Target, an EAL domain protein from Carnobacterium: MIRWQVPWEDDLRYPDQFIPLAEQTGHIIQLSEQIIEMACHQIKVWLNLGFTIPVSLNLSANDFHGDALVCLVAKQLAKHQIPPNLLELEITETVLMADLAESQKNLKQLHKMGVQLSIDDFGTGYSSLRYVIDFPIQSLKIDRSFTEALNLDAKVTAVTETIIQLADKLHLQVIVEGVETKEQLATLKTMGNFIIQGYYFSKPVSAKDVTDKWLKG

Starting minibinder: DEDDEPFPFRVEISLNDNALRANVIAVKGGKISNDPIEFHPKTPEELEKALEEMEEEIDKIIKKFLKKYKS

Predicted complex (target, then binder):
Amino acid sequence: MIRWQVPWEDDLRYPDQFIPLAEQTGHIIQLSEQIIEMACHQIKVWLNLGFTIPVSLNLSANDFHGDALVCLVAKQLAKHQIPPNLLELEITETVLMADLAESQKNLKQLHKMGVQLSIDDFGTGYSSLRYVIDFPIQSLKIDRSFTEALNLDAKVTAVTETIIQLADKLHLQVIVEGVETKEQLATLKTMGNFIIQGYYFSKPVSAKDVTDKWLKG
Amino acid sequence: DEDDEPFPFRVEISLNDNALRANVIAVKGGKISNDPIEFHPKTPEELEKALEEMEEEIDKIIKKFLKKYKS
């Protein structure tokens, strides 16, 4: 049971600032531990039911630097006795670029454990293909800002296509965020293989809707 | 058999911008599930409760799917 106390003493009447203040004060690691523990526990529950369902976590940027995240992940994998490849960590391009040597060290350690790794918000900071080649990652997430500019900005459209085709050649999975229109989807379908995340279905697709479409076969 | 199976599912969880979010994603066949689960915890106690509720909601979604598939 984790009890995080606000370091600024009696200003607990600012509840809307809880998560940002945890990040500013370096206390966010305790919150990330709870999320990692829940994720690993849930993976174990599903395995005991005979199902292999991966969980992907997008946590605070501050958690990635230093060795705290690596230690937390190792602890939780050992505690719950799950295959490490069912856990995926999403890390933004900006976070990776803050310290390339440290990022490569941490990614190598996580990869050696068997944890899956992805770059989030790809293309919003640095566009160097070196990251795609040098980092032991399995997927890329294309930021919604690229999707929003499809068919409106020819350069963004061309870059988006290049990213998708490059990922395909490197055997990386691509997730495209923020697909909101049929036109955007139609354009993306001409570019290659990808997973769509976003509005295109307009309403939340419940587990019932997915089950009915895929299990009634 | 392996053909046209709806597996794998994956779950994405994020904590940023004052929101705890989860999405259950079915990736086979290029389709996605956008069934958002979102909480805005304002205290560590609220975060702990939100994680418990999130776990329950994800479990409900997965169990509905598994019931149709297994039975």

All structures and outcomes here were computed, and none was measured in an experiment.

## Variant 1: A26V+I61V

A26V+I61V left predicted binding essentially unchanged. Strand residue A26 had touched target W214, and helix residue I61 had touched target A207. Neither valine kept a steady contact, suggesting that these were dispensable. The starting design remained the baseline.

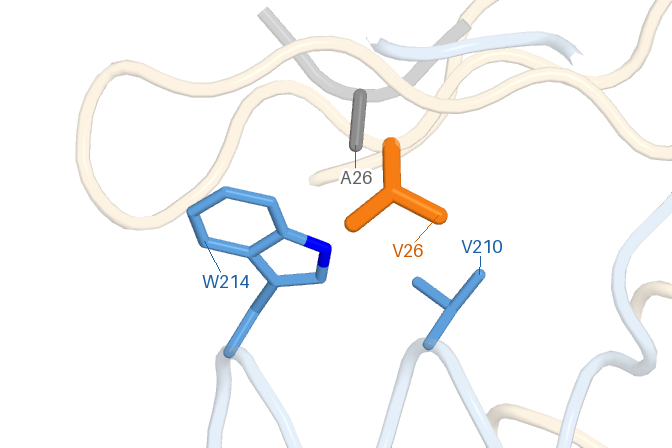
A26V near target V210 and W214, with the old side chain gray, the new one orange and target residues blue. Throughout, dashed lines are the polar contacts of just the one model drawn; the description keeps to bonds found in a majority of the models.

## Variant 2: I32N+F65Y

I32N+F65Y was inferior by the score and was dropped. Strand residue 32 lost target F201, helix residue 65 lost target T211 and L215, and the pose shifted. Both substitutions added polarity to hydrophobic contacts, a plausible cost, but their effects were not separated.

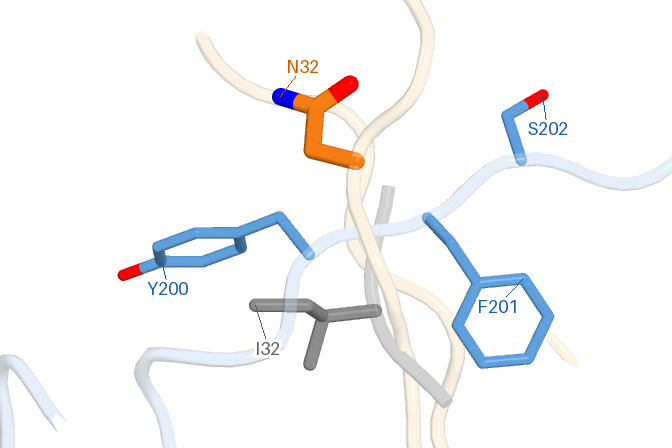
I32N near target Y200, F201 and S202, with the old binder overlaid on the new pose.

## Variant 3: L47M

L47M was predicted to boost binding and became the baseline. From the binder's helix, leucine had rested against target L31, whereas methionine also reached F18 and I19. Its longer, flexible side chain probably covered this hydrophobic patch more fully.

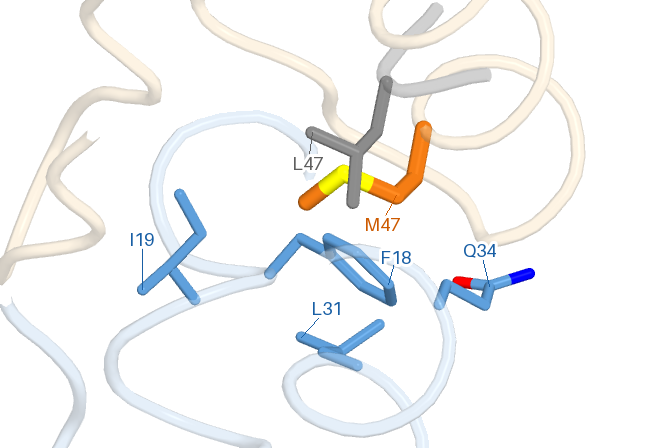
L47M with target F18, I19, L31 and Q34.

## Variant 4: F7V+D17M

With F7V+D17M, predicted binding was far weaker, and the baseline stood. In the binder's loops, F7 had lain against target F51, T52 and I53, while D17 had only grazed target I19. The variant could not be docked reliably, so there were no new contacts to explain the loss.

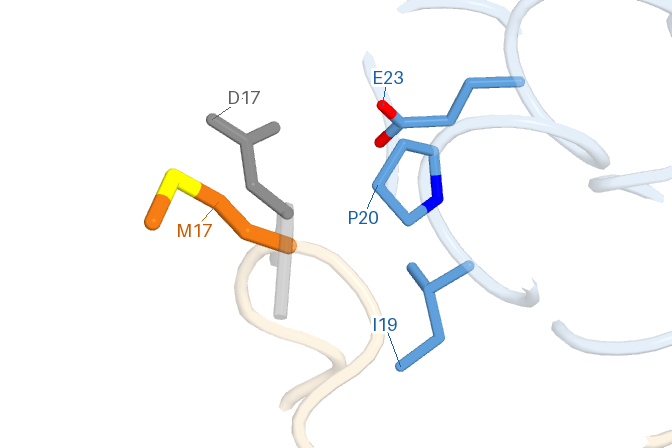
D17M near target I19, P20 and E23, with the variant overlaid on the earlier pose.

## Variant 5: V27R+M47F

V27R+M47F was superior by the score and was carried forward. Strand residue V27 had only brushed target I195 and W214, but arginine lay against W214. F47 kept target F18 and L31, gave up I19 and added Q34 and I35. The pose shifted, and binder D59 gained a hydrogen bond to target W46. An aromatic ring plausibly suited the hydrophobic patch, though either substitution could have driven the gain.

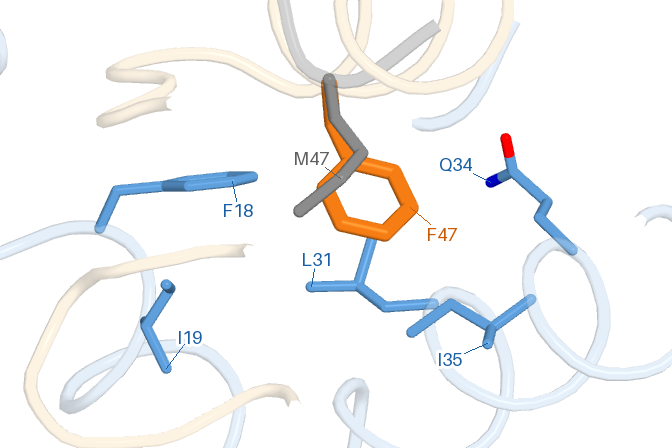
M47F with target F18, I19, L31, Q34 and I35.

## Variant 6: G29F

G29F made no clear difference to the score and was not kept. The loop glycine had formed a backbone hydrogen bond with target I196, whereas phenylalanine lay against target V210, K213 and W214. The new packing may only have offset the lost bond.

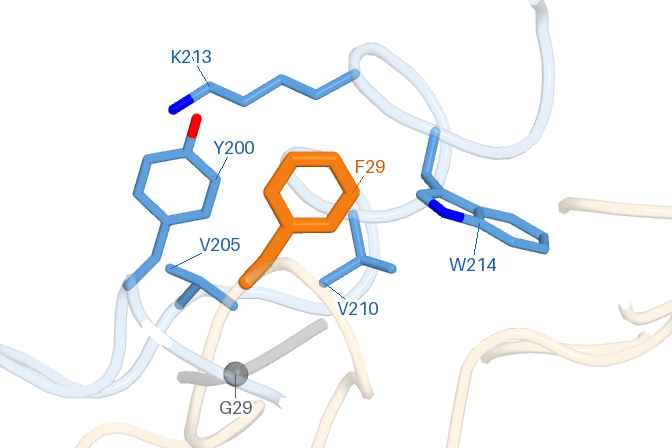
G29F near target Y200, V205, V210, K213 and W214, with the old binder overlaid on the new pose.

## Variant 7: K28R+E55Q

Predicted binding held level with K28R+E55Q, so the baseline stayed. Strand residue K28 had touched target K213 and W214 and hydrogen-bonded to their backbone. In a shifted pose, arginine kept only the W214 packing. Helix residue 55 stayed against target M38 while its hydrogen bond moved from H41 to Q42.

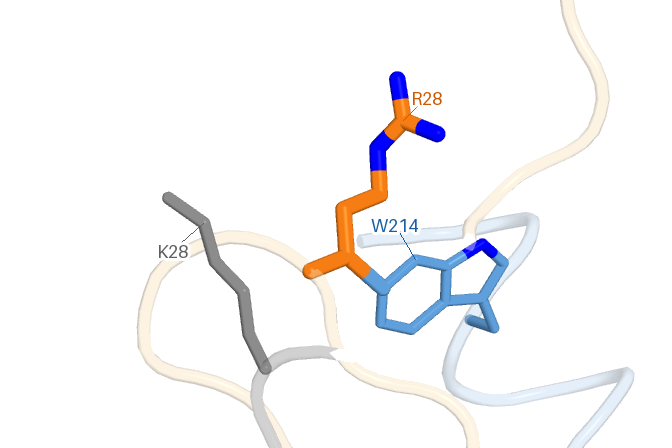
K28R beside target W214, with the old binder overlaid on the new pose.

## Variant 8: F7V

F7V alone scored about the same as the baseline and was set aside. Valine lost the phenylalanine's packing against target F51 and I53 and its backbone hydrogen bond with T52, while binder K70 picked up F51. This tolerance pointed to D17M, or the combination, as the problem in variant 4, although the baseline had since changed.

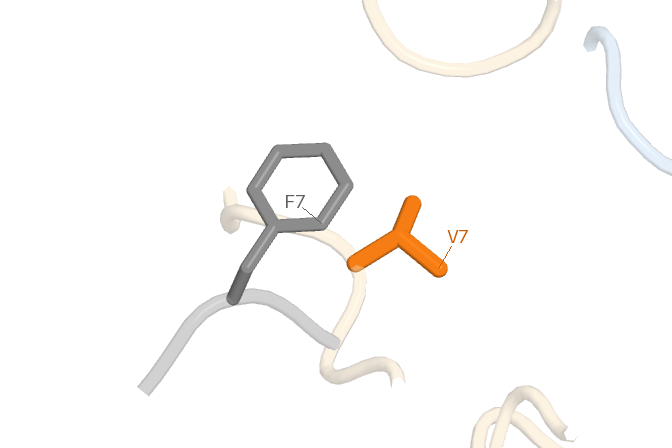
F7V with the old binder overlaid on the new pose and no target residue close enough to draw.

## Variant 9: R27T+F47I

R27T+F47I was predicted to diminish binding sharply and was discarded. T27 lost target W214, and I47 kept only L31, giving up F18, Q34 and I35. As the pose shifted, binder I13, L15 and N18 also lost contacts. The shorter, branched isoleucine probably underfilled the patch, though R27T may have contributed.

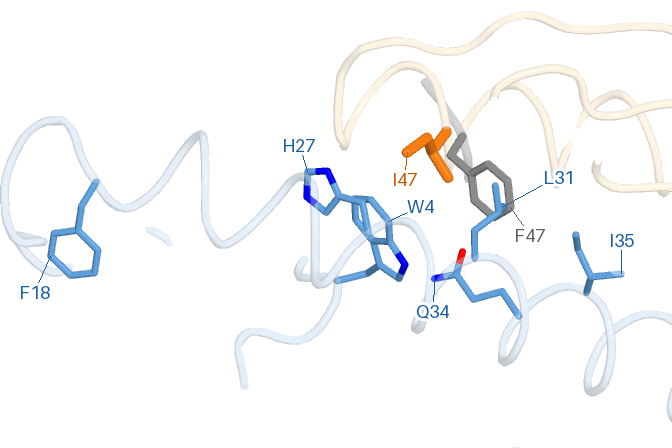
F47I with target W4, F18, H27, L31, Q34 and I35.

## Variant 10: E55Q

E55Q on its own had a neutral predicted effect and was not adopted. Glutamine again kept target M38 and hydrogen-bonded to Q42 in place of H41. A negative charge therefore seemed unnecessary at this helix position.

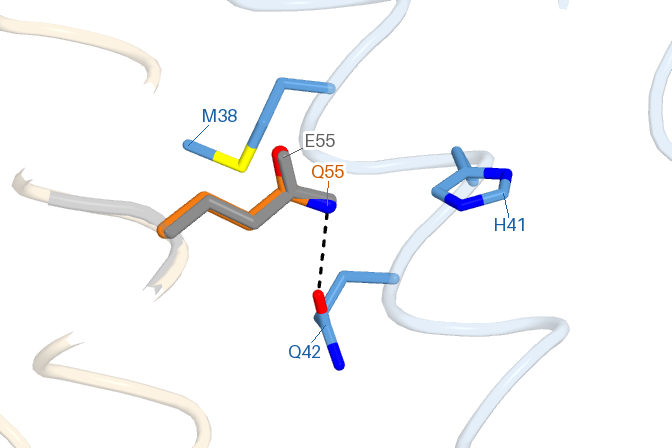
E55Q with target M38, H41 and Q42.

## Variant 11: F9M+L51V

Predicted binding was stronger with F9M+L51V, which became the baseline. Strand residue 9 touched target I53 both before and after. On the binder's helix, V51 kept target Q34 and exchanged I35 for M38. The pose shifted, bringing binder K70 against target F51 and breaking the salt bridge from binder E12 to target K141. The smaller valine may have let the helix settle better, but neither substitution was tested alone.

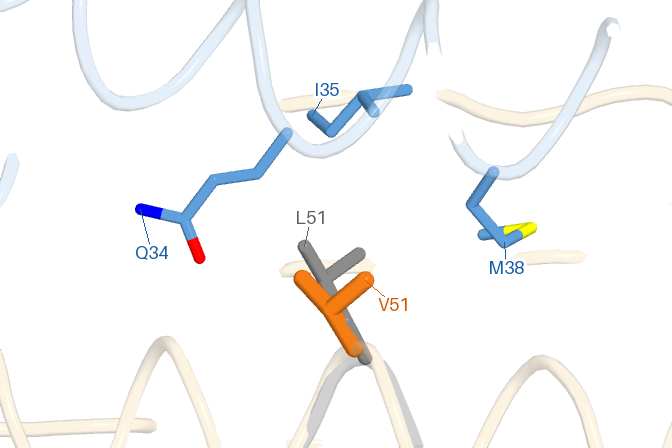
L51V with target Q34, I35 and M38.

## Variant 12: K70L

K70L was on a par with the baseline by the score and was not retained. Near the end of the binder's helix, both side chains rested against target F51, despite a shift in pose. Lysine's hydrocarbon stem apparently served as well as leucine.

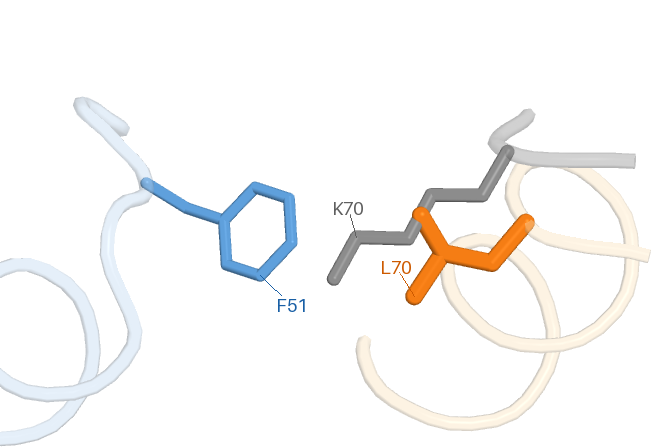
K70L beside target F51.

## Variant 13: D35M+T43V

D35M+T43V was far inferior by the score and was rejected. Strand residue 35 had no steady target contact in either form, and loop residue 43 lost only a faint touch on target F18. The binder adopted a different pose, which these contacts did not explain. One possibility was that T43 capped the start of the binder's helix, a role valine cannot fill.

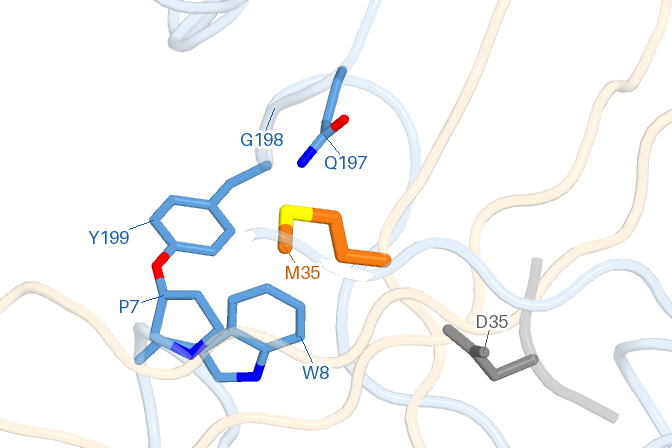
D35M near target P7, W8, Q197, G198 and Y199, with the old binder overlaid on the new pose.

## Variant 14: D1H+D59N

D1H+D59N neither boosted nor diminished predicted binding, leaving the baseline in place. The binder's first residue had no steady target contact before or after. Helix residue N59 kept the hydrogen bond to target W46 and added one to Q42. In the shifted pose, however, binder V51 lost target Q34 and binder E55 lost its bond to H41, perhaps cancelling any benefit.

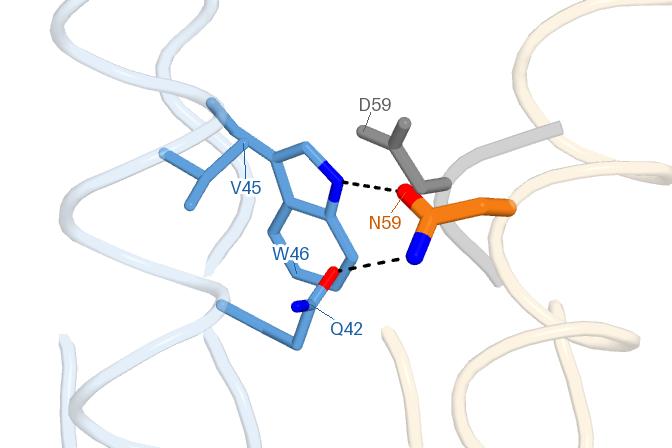
D59N with target Q42, V45 and W46.

## Variant 15: F7N+L20F

The score was little changed by F7N+L20F, and the pair was not kept. Loop residue 7 lost target T52, P54 and L86, while strand residue 20 touched target I35 as either leucine or phenylalanine. The pose shifted, and binder E12 regained its salt bridge with target K141. The ring of F7 again appeared dispensable.

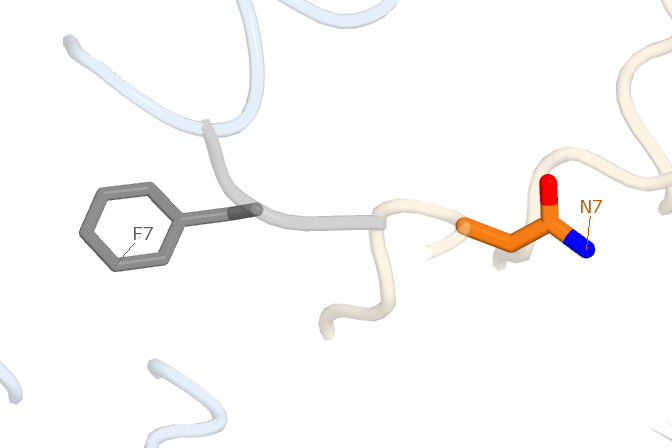
F7N with the old binder overlaid on the new pose and no target residue within drawing range.

## Variant 16: D59E+L66Y

D59E+L66Y gave much the same predicted binding, and the baseline was retained. The pose shifted and the longer E59 lost the hydrogen bond to target W46, while Y66, farther along the helix, touched target F51 as leucine had. That bond did not seem essential in this combination.

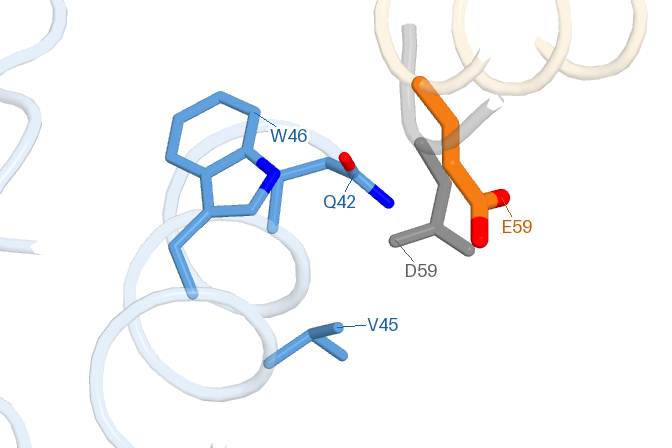
D59E with target Q42, V45 and W46.

## Final design

The best design was variant 11, carrying F9M+V27R+L47F+L51V. It was far superior to the start by the score, and its interface was predicted with confidence.

Final sequence: DEDDEPFPMRVEISLNDNALRANVIARKGGKISNDPIEFHPKTPEEFEKAVEEMEEEIDKIIKKFLKKYKS

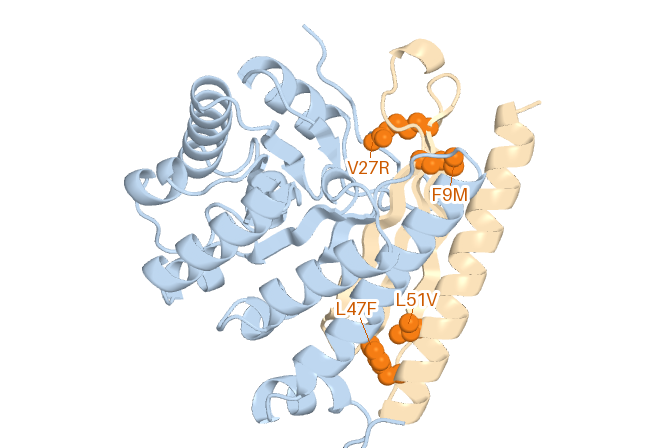
The final complex, with the target pale blue, the binder pale orange and side chains that differ from the start as orange spheres.

## What the predictions favored

The predictions favored a binder strand paired with the target's strand, beside a helix presenting hydrophobic side chains. Binder V11, I13 and L15, which were never varied, made backbone hydrogen bonds with target P54, S56 and N58. Their side chains covered hydrophobic target residues including I19, I35, M38, W46 and L57.

The clearest preference was at binder position 47, for a long or aromatic hydrophobic side chain reaching across target F18 and L31. Methionine beat leucine on its own, and phenylalanine was part of a further gain. Valine at 51, against target Q34 and M38, and methionine at 9, against I53, were favored as a pair. R27 arrived with F47 but had no steady contact in the final model.

Farther along the helix, binder I58 and I62 covered target W46, and positions 66 and 70 met target F51 with either of the side chains tried at each. Polar residues at 55 and 59 offered hydrogen bonds but showed no need for a charge. Binder position 7 tolerated losing its ring.

The predictions disfavored shrinking 27 and 47 together (R27T+F47I) and making 32 and 65 more polar (I32N+F65Y). They also strongly disfavored both pairs that replaced an aspartate with methionine, F7V+D17M and D35M+T43V, so a residue with little target contact was not necessarily safe to change.